Mutations in a helical minibinder directed at RimM

The starting design was a 77-residue minibinder that laid two helices against ribosome maturation factor RimM from Muribaculaceae. All structures and binding changes described here were predicted by computer, and none was measured experimentally.

Target sequence: MIKASELTAIGAIIKPHGVKGEMVINLRDDRIDIERTECIVMDIDGIYVPFFIENVRQKGRESYIIAIEGITSDTAAAEFNGKTVYALREHMAEMTDESDDGFYASDLIGFKAVKPDGTAIGVIDGIEDSTINVLAIIHADNDRTVYMPLADEFITDIDPDRQIITFDAPDGIESL

Starting binder sequence: MRRRREELELLREAQRAAREAFREGGTVEFPFPDPDTGDYGIATVTFPPGPSVLEIAARISREYERAERELERRRRR

This is the structural model for those sequences.
Amino acid sequence: MIKASELTAIGAIIKPHGVKGEMVINLRDDRIDIERTECIVMDIDGIYVPFFIENVRQKGRESYIIAIEGITSDTAAAEFNGKTVYALREHMAEMTDESDDGFYASDLIGFKAVKPDGTAIGVIDGIEDSTINVLAIIHADNDRTVYMPLADEFITDIDPDRQIITFDAPDGIESL
Amino acid sequence: MRRRREELELLREAQRAAREAFREGGTVEFPFPDPDTGDYGIATVTFPPGPSVLEIAARISREYERAERELERRRRR
């Protein structure tokens, strides 16, 4: 069935919206288009359960109002309060697709970042693109956050099968 | 890919069927794919009267997982 290794957290359910079963969801990233998937996943009593979205409308920059199939009252919607929302990793490309044939920056979320000698840098858990220089947000082993430029001169290899990306970058970048 | 999409569609329909039956409780039968034969087995889920939508969805997923494990055990014999 659905395993934790197939999932990535994309946000959380906040509260009911209205009396017809809609609810407010906050997404972790404003580039996630939740309308592009029919399925979100939540942990219900120790099992990952798919829920199917009927409609979505934006409420704020990272918040949306959603209707989940079968949830038609505010009492039922309230059962979802505070739950972490997951998406299947295989669906993430569609939810963040920019209509490009290439390998998107968001496809790298979950990849292990390494140096050319194989030394681990950390795991990419986000993309920072508020500037013209797109950065990978890497969670390192000591709870350090490393901002690594996603530039061709620094990227020497990408292995999608093993989900590994190799950065050959100046040593000072990770301390900034 | 084809198997994951089919799996989600079957779970969606099982959730719908169970919600239709849920007010009085009862048993819902739904197909699940048998990867060895290309045919479908029958899974069943029984609800007490008045289950919540979350209870329905979680129970269906547990029974699907149980059925998958039973098929895996039979193949290894």

On binder helix 1, R4, R12, R16 and R19 formed salt bridges with target glutamates E6, E38 and E69. Binder L8 and L11 rested on target P50, whose backbone was hydrogen-bonded to binder Q15. Helix 2 set V53, L54, A57 and A58 against a largely hydrophobic patch containing target I44, F51, I71 and F80, then continued toward target M1. Each mutant was built from and compared with the best design so far, termed the template. All mutations were in the binder.

In silico, E9Q was not expected to alter affinity for the target. Neither side chain made a lasting contact from this helix 1 position, so removing the charge broke no interaction with RimM. The template was retained.

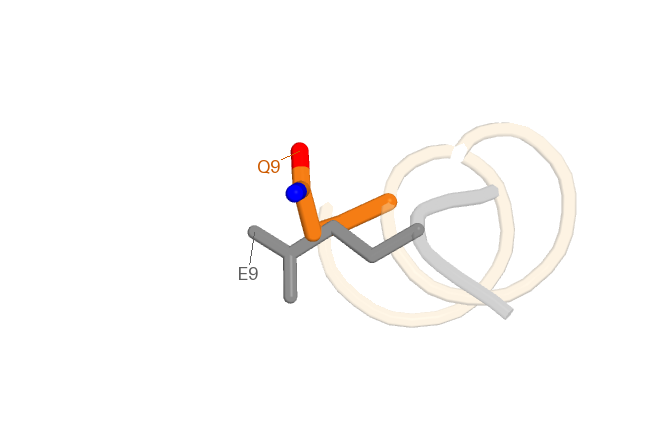
E9Q, with the old side chain gray and the new one orange; target residues, blue in close-ups, are too distant to appear here. In every panel, a dashed line is a polar contact in that particular model; the discussion ignores those that don't recur across predictions.

Against the template, Q15I was predicted to bind more weakly, and it was discarded. The glutamine had lain against target F52 while hydrogen-bonding to the target P50 backbone. An isoleucine side chain cannot make that bond, a plausible cause, although the mutant could not be placed reliably on the target.

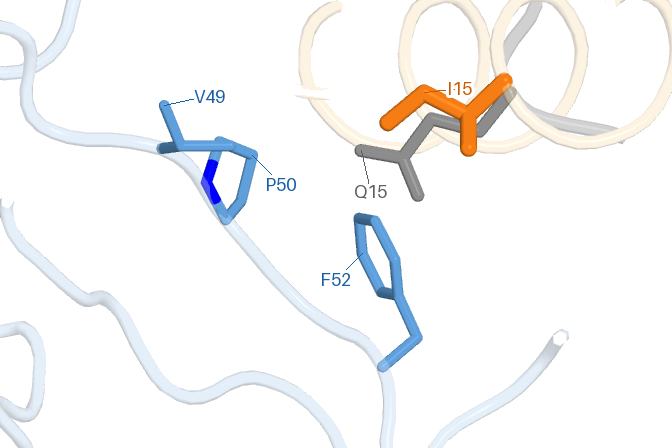
Q15I beside target V49, P50 and F52.

Per the model, G50D, L54M and E68V together probably enhanced recognition greatly. On helix 2, M54 kept the leucine's contacts with target I44, E79 and F80 and also reached K83, perhaps because methionine is longer and more flexible. Binder loop position 50 stayed out of contact, while binder positions 68 and 62 lost hydrogen bonds to the backbones of target M1 and D45, respectively. No single mutation could be credited, and all three entered the template.

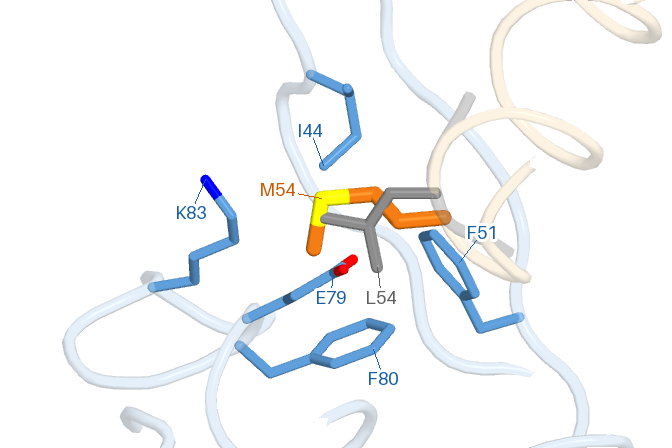
L54M among target I44, F51, E79, F80 and K83.

V53A left computed affinity about the same and was not adopted. The valine had touched target G70 and I71, whereas alanine reached only G70, suggesting that a small side chain sufficed at this end of helix 2.

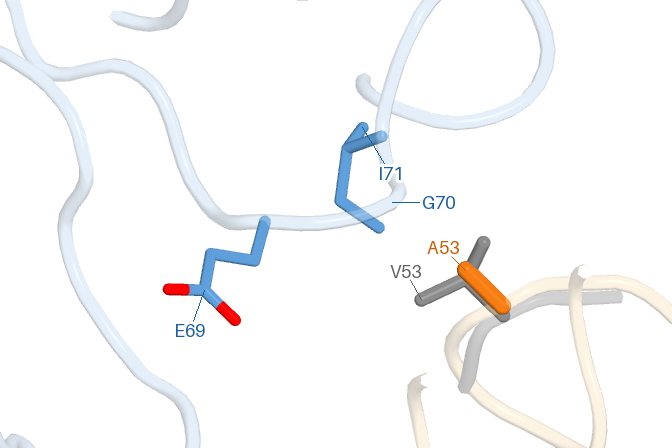
V53A beside target E69, G70 and I71.

Relative to the template, E65N gave stronger predicted binding and was carried forward. This helix 2 residue stayed against target M1 but, like binder R62, lost contact with target I47. A shorter, neutral amide may have suited these nonpolar neighbours better than a carboxylate, though the contacts alone did not explain the gain.

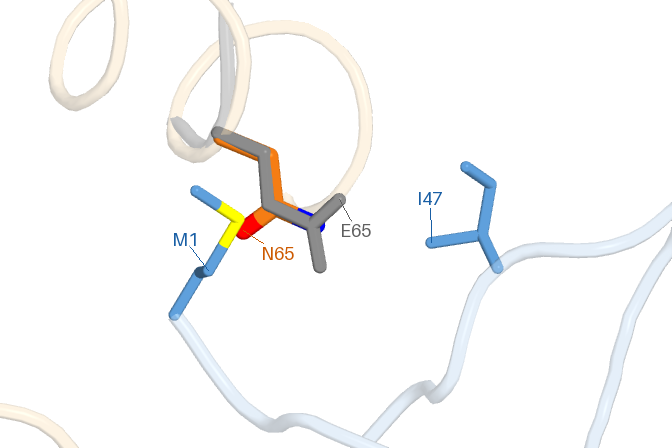
E65N with target M1 and I47, the old binder superimposed on the new pose.

According to the model, R77Q probably left recognition intact. The binder's terminal residue had no persistent target partner as either arginine or glutamine, and the template was unchanged.

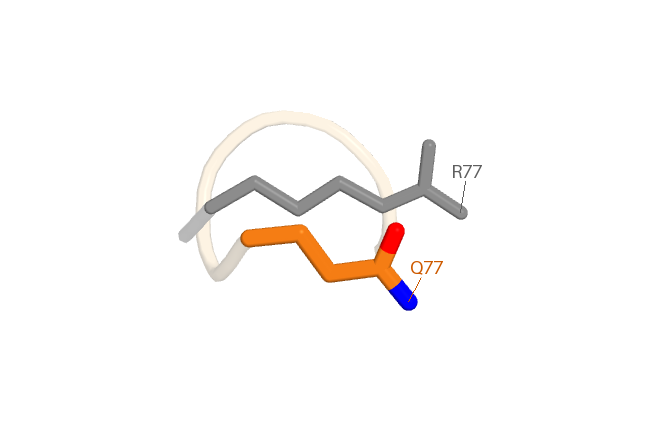
R77Q, with no target residue near enough to draw.

In silico, N65A lowered affinity, so the asparagine stayed. Alanine still touched target M1, and binder R62 returned to target I47, but binder R69 lost its contact with M1. Asparagine may have supported a better fit around the target's N-terminus.

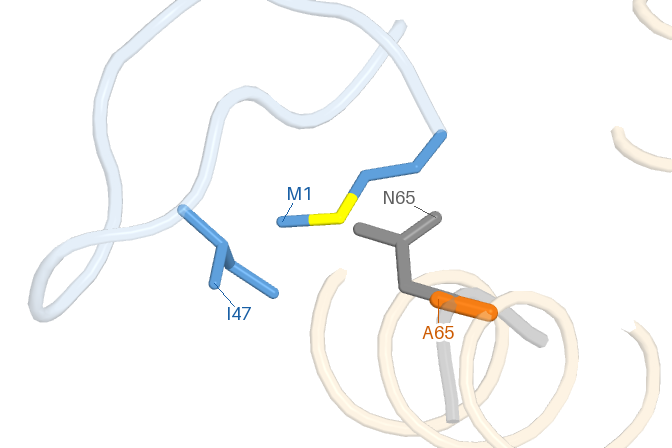
N65A beside target M1 and I47.

R5E, F22A and V53A together were predicted to bind more strongly than the template, and this mutant replaced it. Where binder R5 had lacked a partner, E5 hydrogen-bonded to target H91, despite the nearby negative charge of target E90. Binder position 22 remained out of contact, A53 preserved the packing on target G70 and I71, and binder L8 drew away from target P50 and F52. The new hydrogen bond may have helped, but its effect was not isolated.

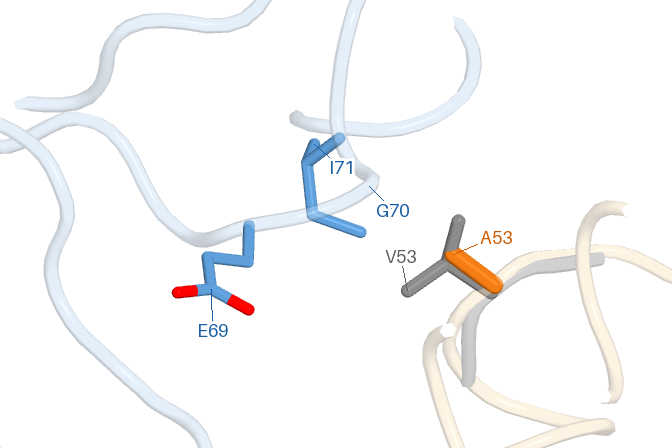
V53A with target E69, G70 and I71.

Per the model, R2G, R12F and S61F together probably impaired recognition severely, and they were rejected. Binder F12 lay against target C39, P50, F51 and F52 but forfeited the arginine's salt bridges to target E38 and E69. Binder position 61 added target P50 to its contact with V49, while position 2 remained unengaged. The added hydrophobic packing apparently could not make up for the lost charge pairing or for other changes, including the loss of hydrogen bonds from binder R4 and E7 to target M1.

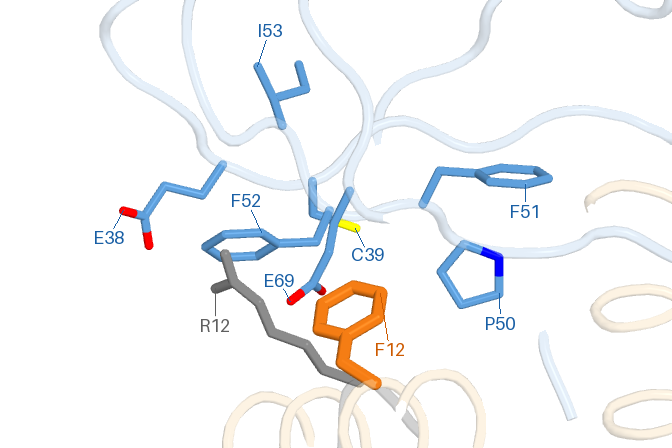
R12F among target E38, C39, P50, F51, F52, I53 and E69.

I56V was not expected to change affinity and was set aside. Neither residue engaged the target steadily from this helix 2 position, consistent with tolerance of a slightly smaller side chain.

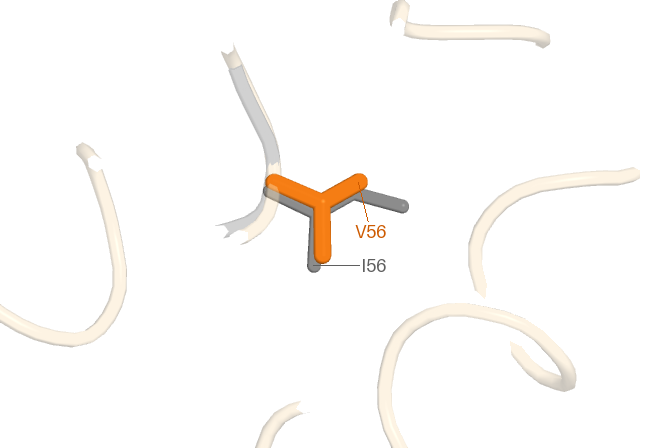
I56V, with no target residue within drawing range.

Compared with the template, the mutant combining R12Y, Q15V, A57Q and Y64V was far weaker in predicted binding and was dropped. No dependable pose emerged, so its contacts could not be read. Chemically, it removed the groups that bridged to target E38 and E69 and bonded to the P50 backbone. It also put a polar amide where binder A57 had met target F51, and shortened a residue that had grazed target M1.

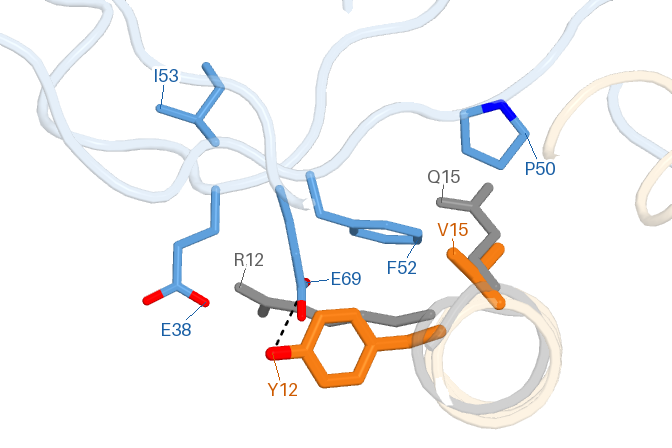
R12Y and Q15V with target E38, P50, F52, I53 and E69.

The model indicated that E7S, Q15F and N65G together probably impaired recognition greatly, and none was kept. Binder F15 rested on target P50 and F52 without the glutamine's hydrogen bond. Binder S7 lost the glutamate's bond to the target M1 backbone, and G65 scarcely reached that residue. As with Q15I, nonpolar bulk seemed a poor substitute for a hydrogen bond, though glycine may also have loosened helix 2.

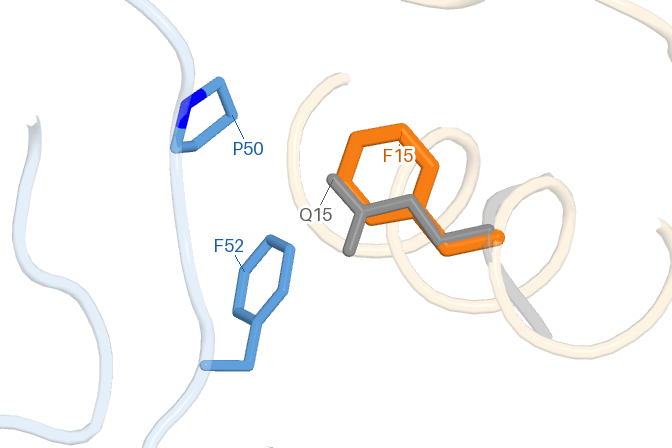
Q15F against target P50 and F52.

In silico, S52Y lowered affinity sharply and was rejected. The serine, in the loop before helix 2, had hydrogen-bonded to target E79, whereas tyrosine merely leaned on it. Binder A53 also separated from target G70 and I71, suggesting that the large ring both removed a polar interaction and displaced the start of the helix.

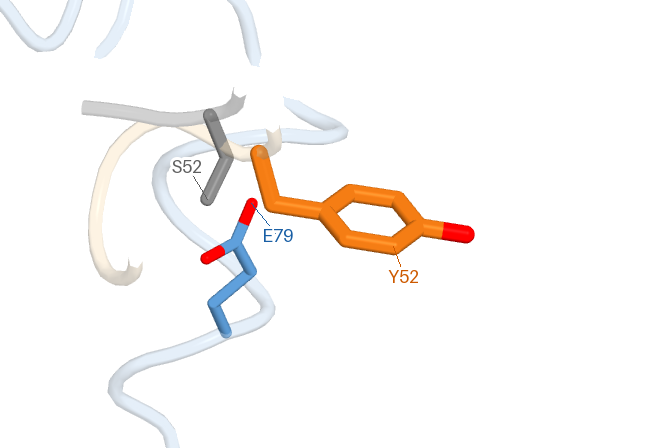
S52Y beside target E79.

S61A and the template were about equivalent in predicted binding, so serine remained. Both small side chains sat against target V49, implying that the hydroxyl added little at this helix 2 position.

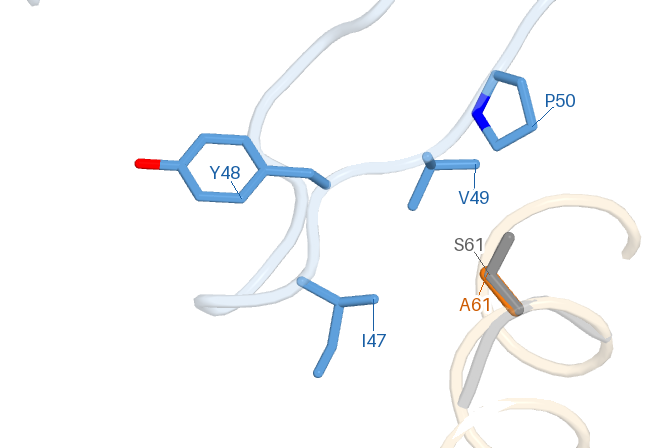
S61A near target I47, Y48, V49 and P50.

Per the model, A57M, R62Y and N65E together probably weakened recognition a great deal, and the template stood. Binder M57 extended beyond target F51 onto G70 and I71, which binder A53 vacated, suggesting crowding. Binder Y62 settled on target I47, which the arginine had only brushed. N65E reversed an earlier favourable mutation, and binder R69 left target M1, so crowding was not the only possible cause.

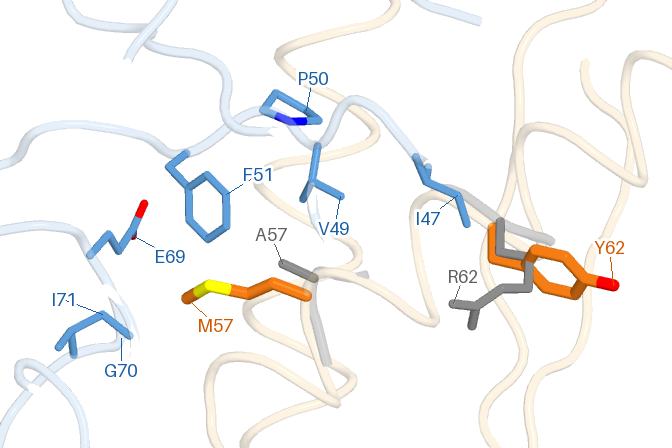
A57M and R62Y with target I47, V49, P50, F51, E69, G70 and I71.

R4A, E7K and R19Q together lowered computed affinity and were not retained. Binder K7 took over the salt bridge to target E6 from R4, but both positions lost their hydrogen bonds to the target M1 backbone, and A4 no longer reached target L88. Binder Q19 exchanged a salt bridge with target E69 for a bond to its backbone. The replacement interactions on helix 1 appeared not to repay those lost.

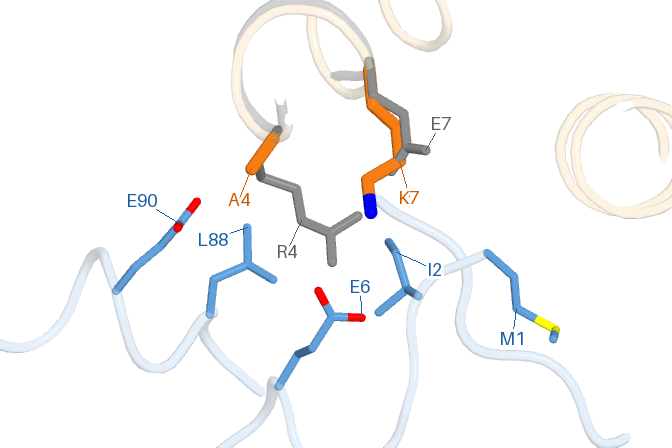
R4A and E7K near target M1, I2, E6, L88 and E90.

Against the template, A18G, P51S, I56V and I60V together gave stronger predicted binding and were adopted. None of these positions held a target contact before or after, although binder R16 gained packing against target E69. Smaller side chains may have adjusted how the helices sat, but the contacts offered no clear explanation, and I56V alone had been neutral.

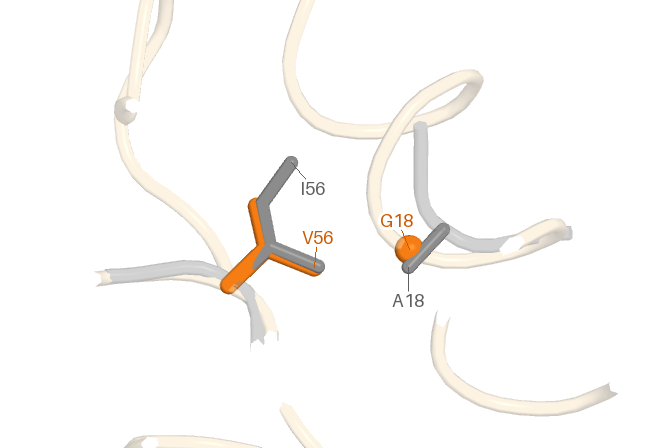
A18G and I56V, with no target residue close enough to show.

This last mutant was the best design overall, with a confidently modelled interface and far stronger predicted binding than the start. It carried R5E, A18G, F22A, G50D, P51S, V53A, L54M, I56V, I60V, E65N and E68V.

Final binder sequence: MRRREEELELLREAQRAGREAAREGGTVEFPFPDPDTGDYGIATVTFPPDSSAMEVAARVSREYNRAVRELERRRRR

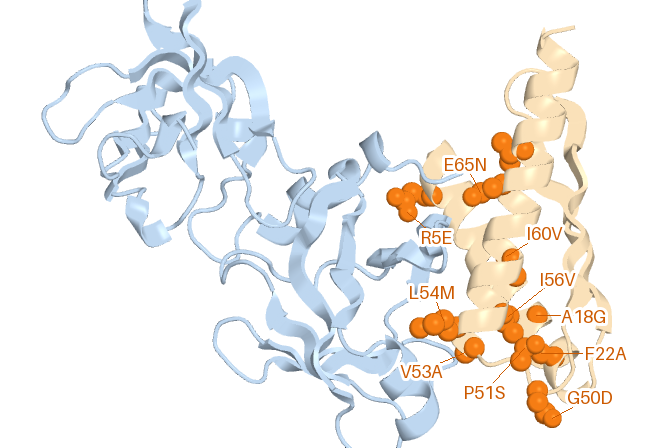
The final complex, with the target pale blue, the binder pale orange and side chains that differ from the start as orange spheres.

Overall, the predictions favoured a helix 1 with arginines at positions 4, 12, 16 and 19 facing target E6, E38 and E69, leucines at 8 and 11 over target P50, and glutamine at 15 to bond with that proline's backbone. Of these, only Q15 was tested alone, and L8, L11 and R16 were never varied. Around helix 2, they favoured serine at 52 for target E79, small residues at 53, 57 and 61, and asparagine at 65 beside target M1. Methionine at 54 on the hydrophobic patch and glutamate at 5 beside target H91 were supported only within combinations. The predictions argued against trading salt bridges or hydrogen bonds for hydrophobic bulk, most directly at binder positions 15 and 52 and probably at 12, and more tentatively against enlarging position 57.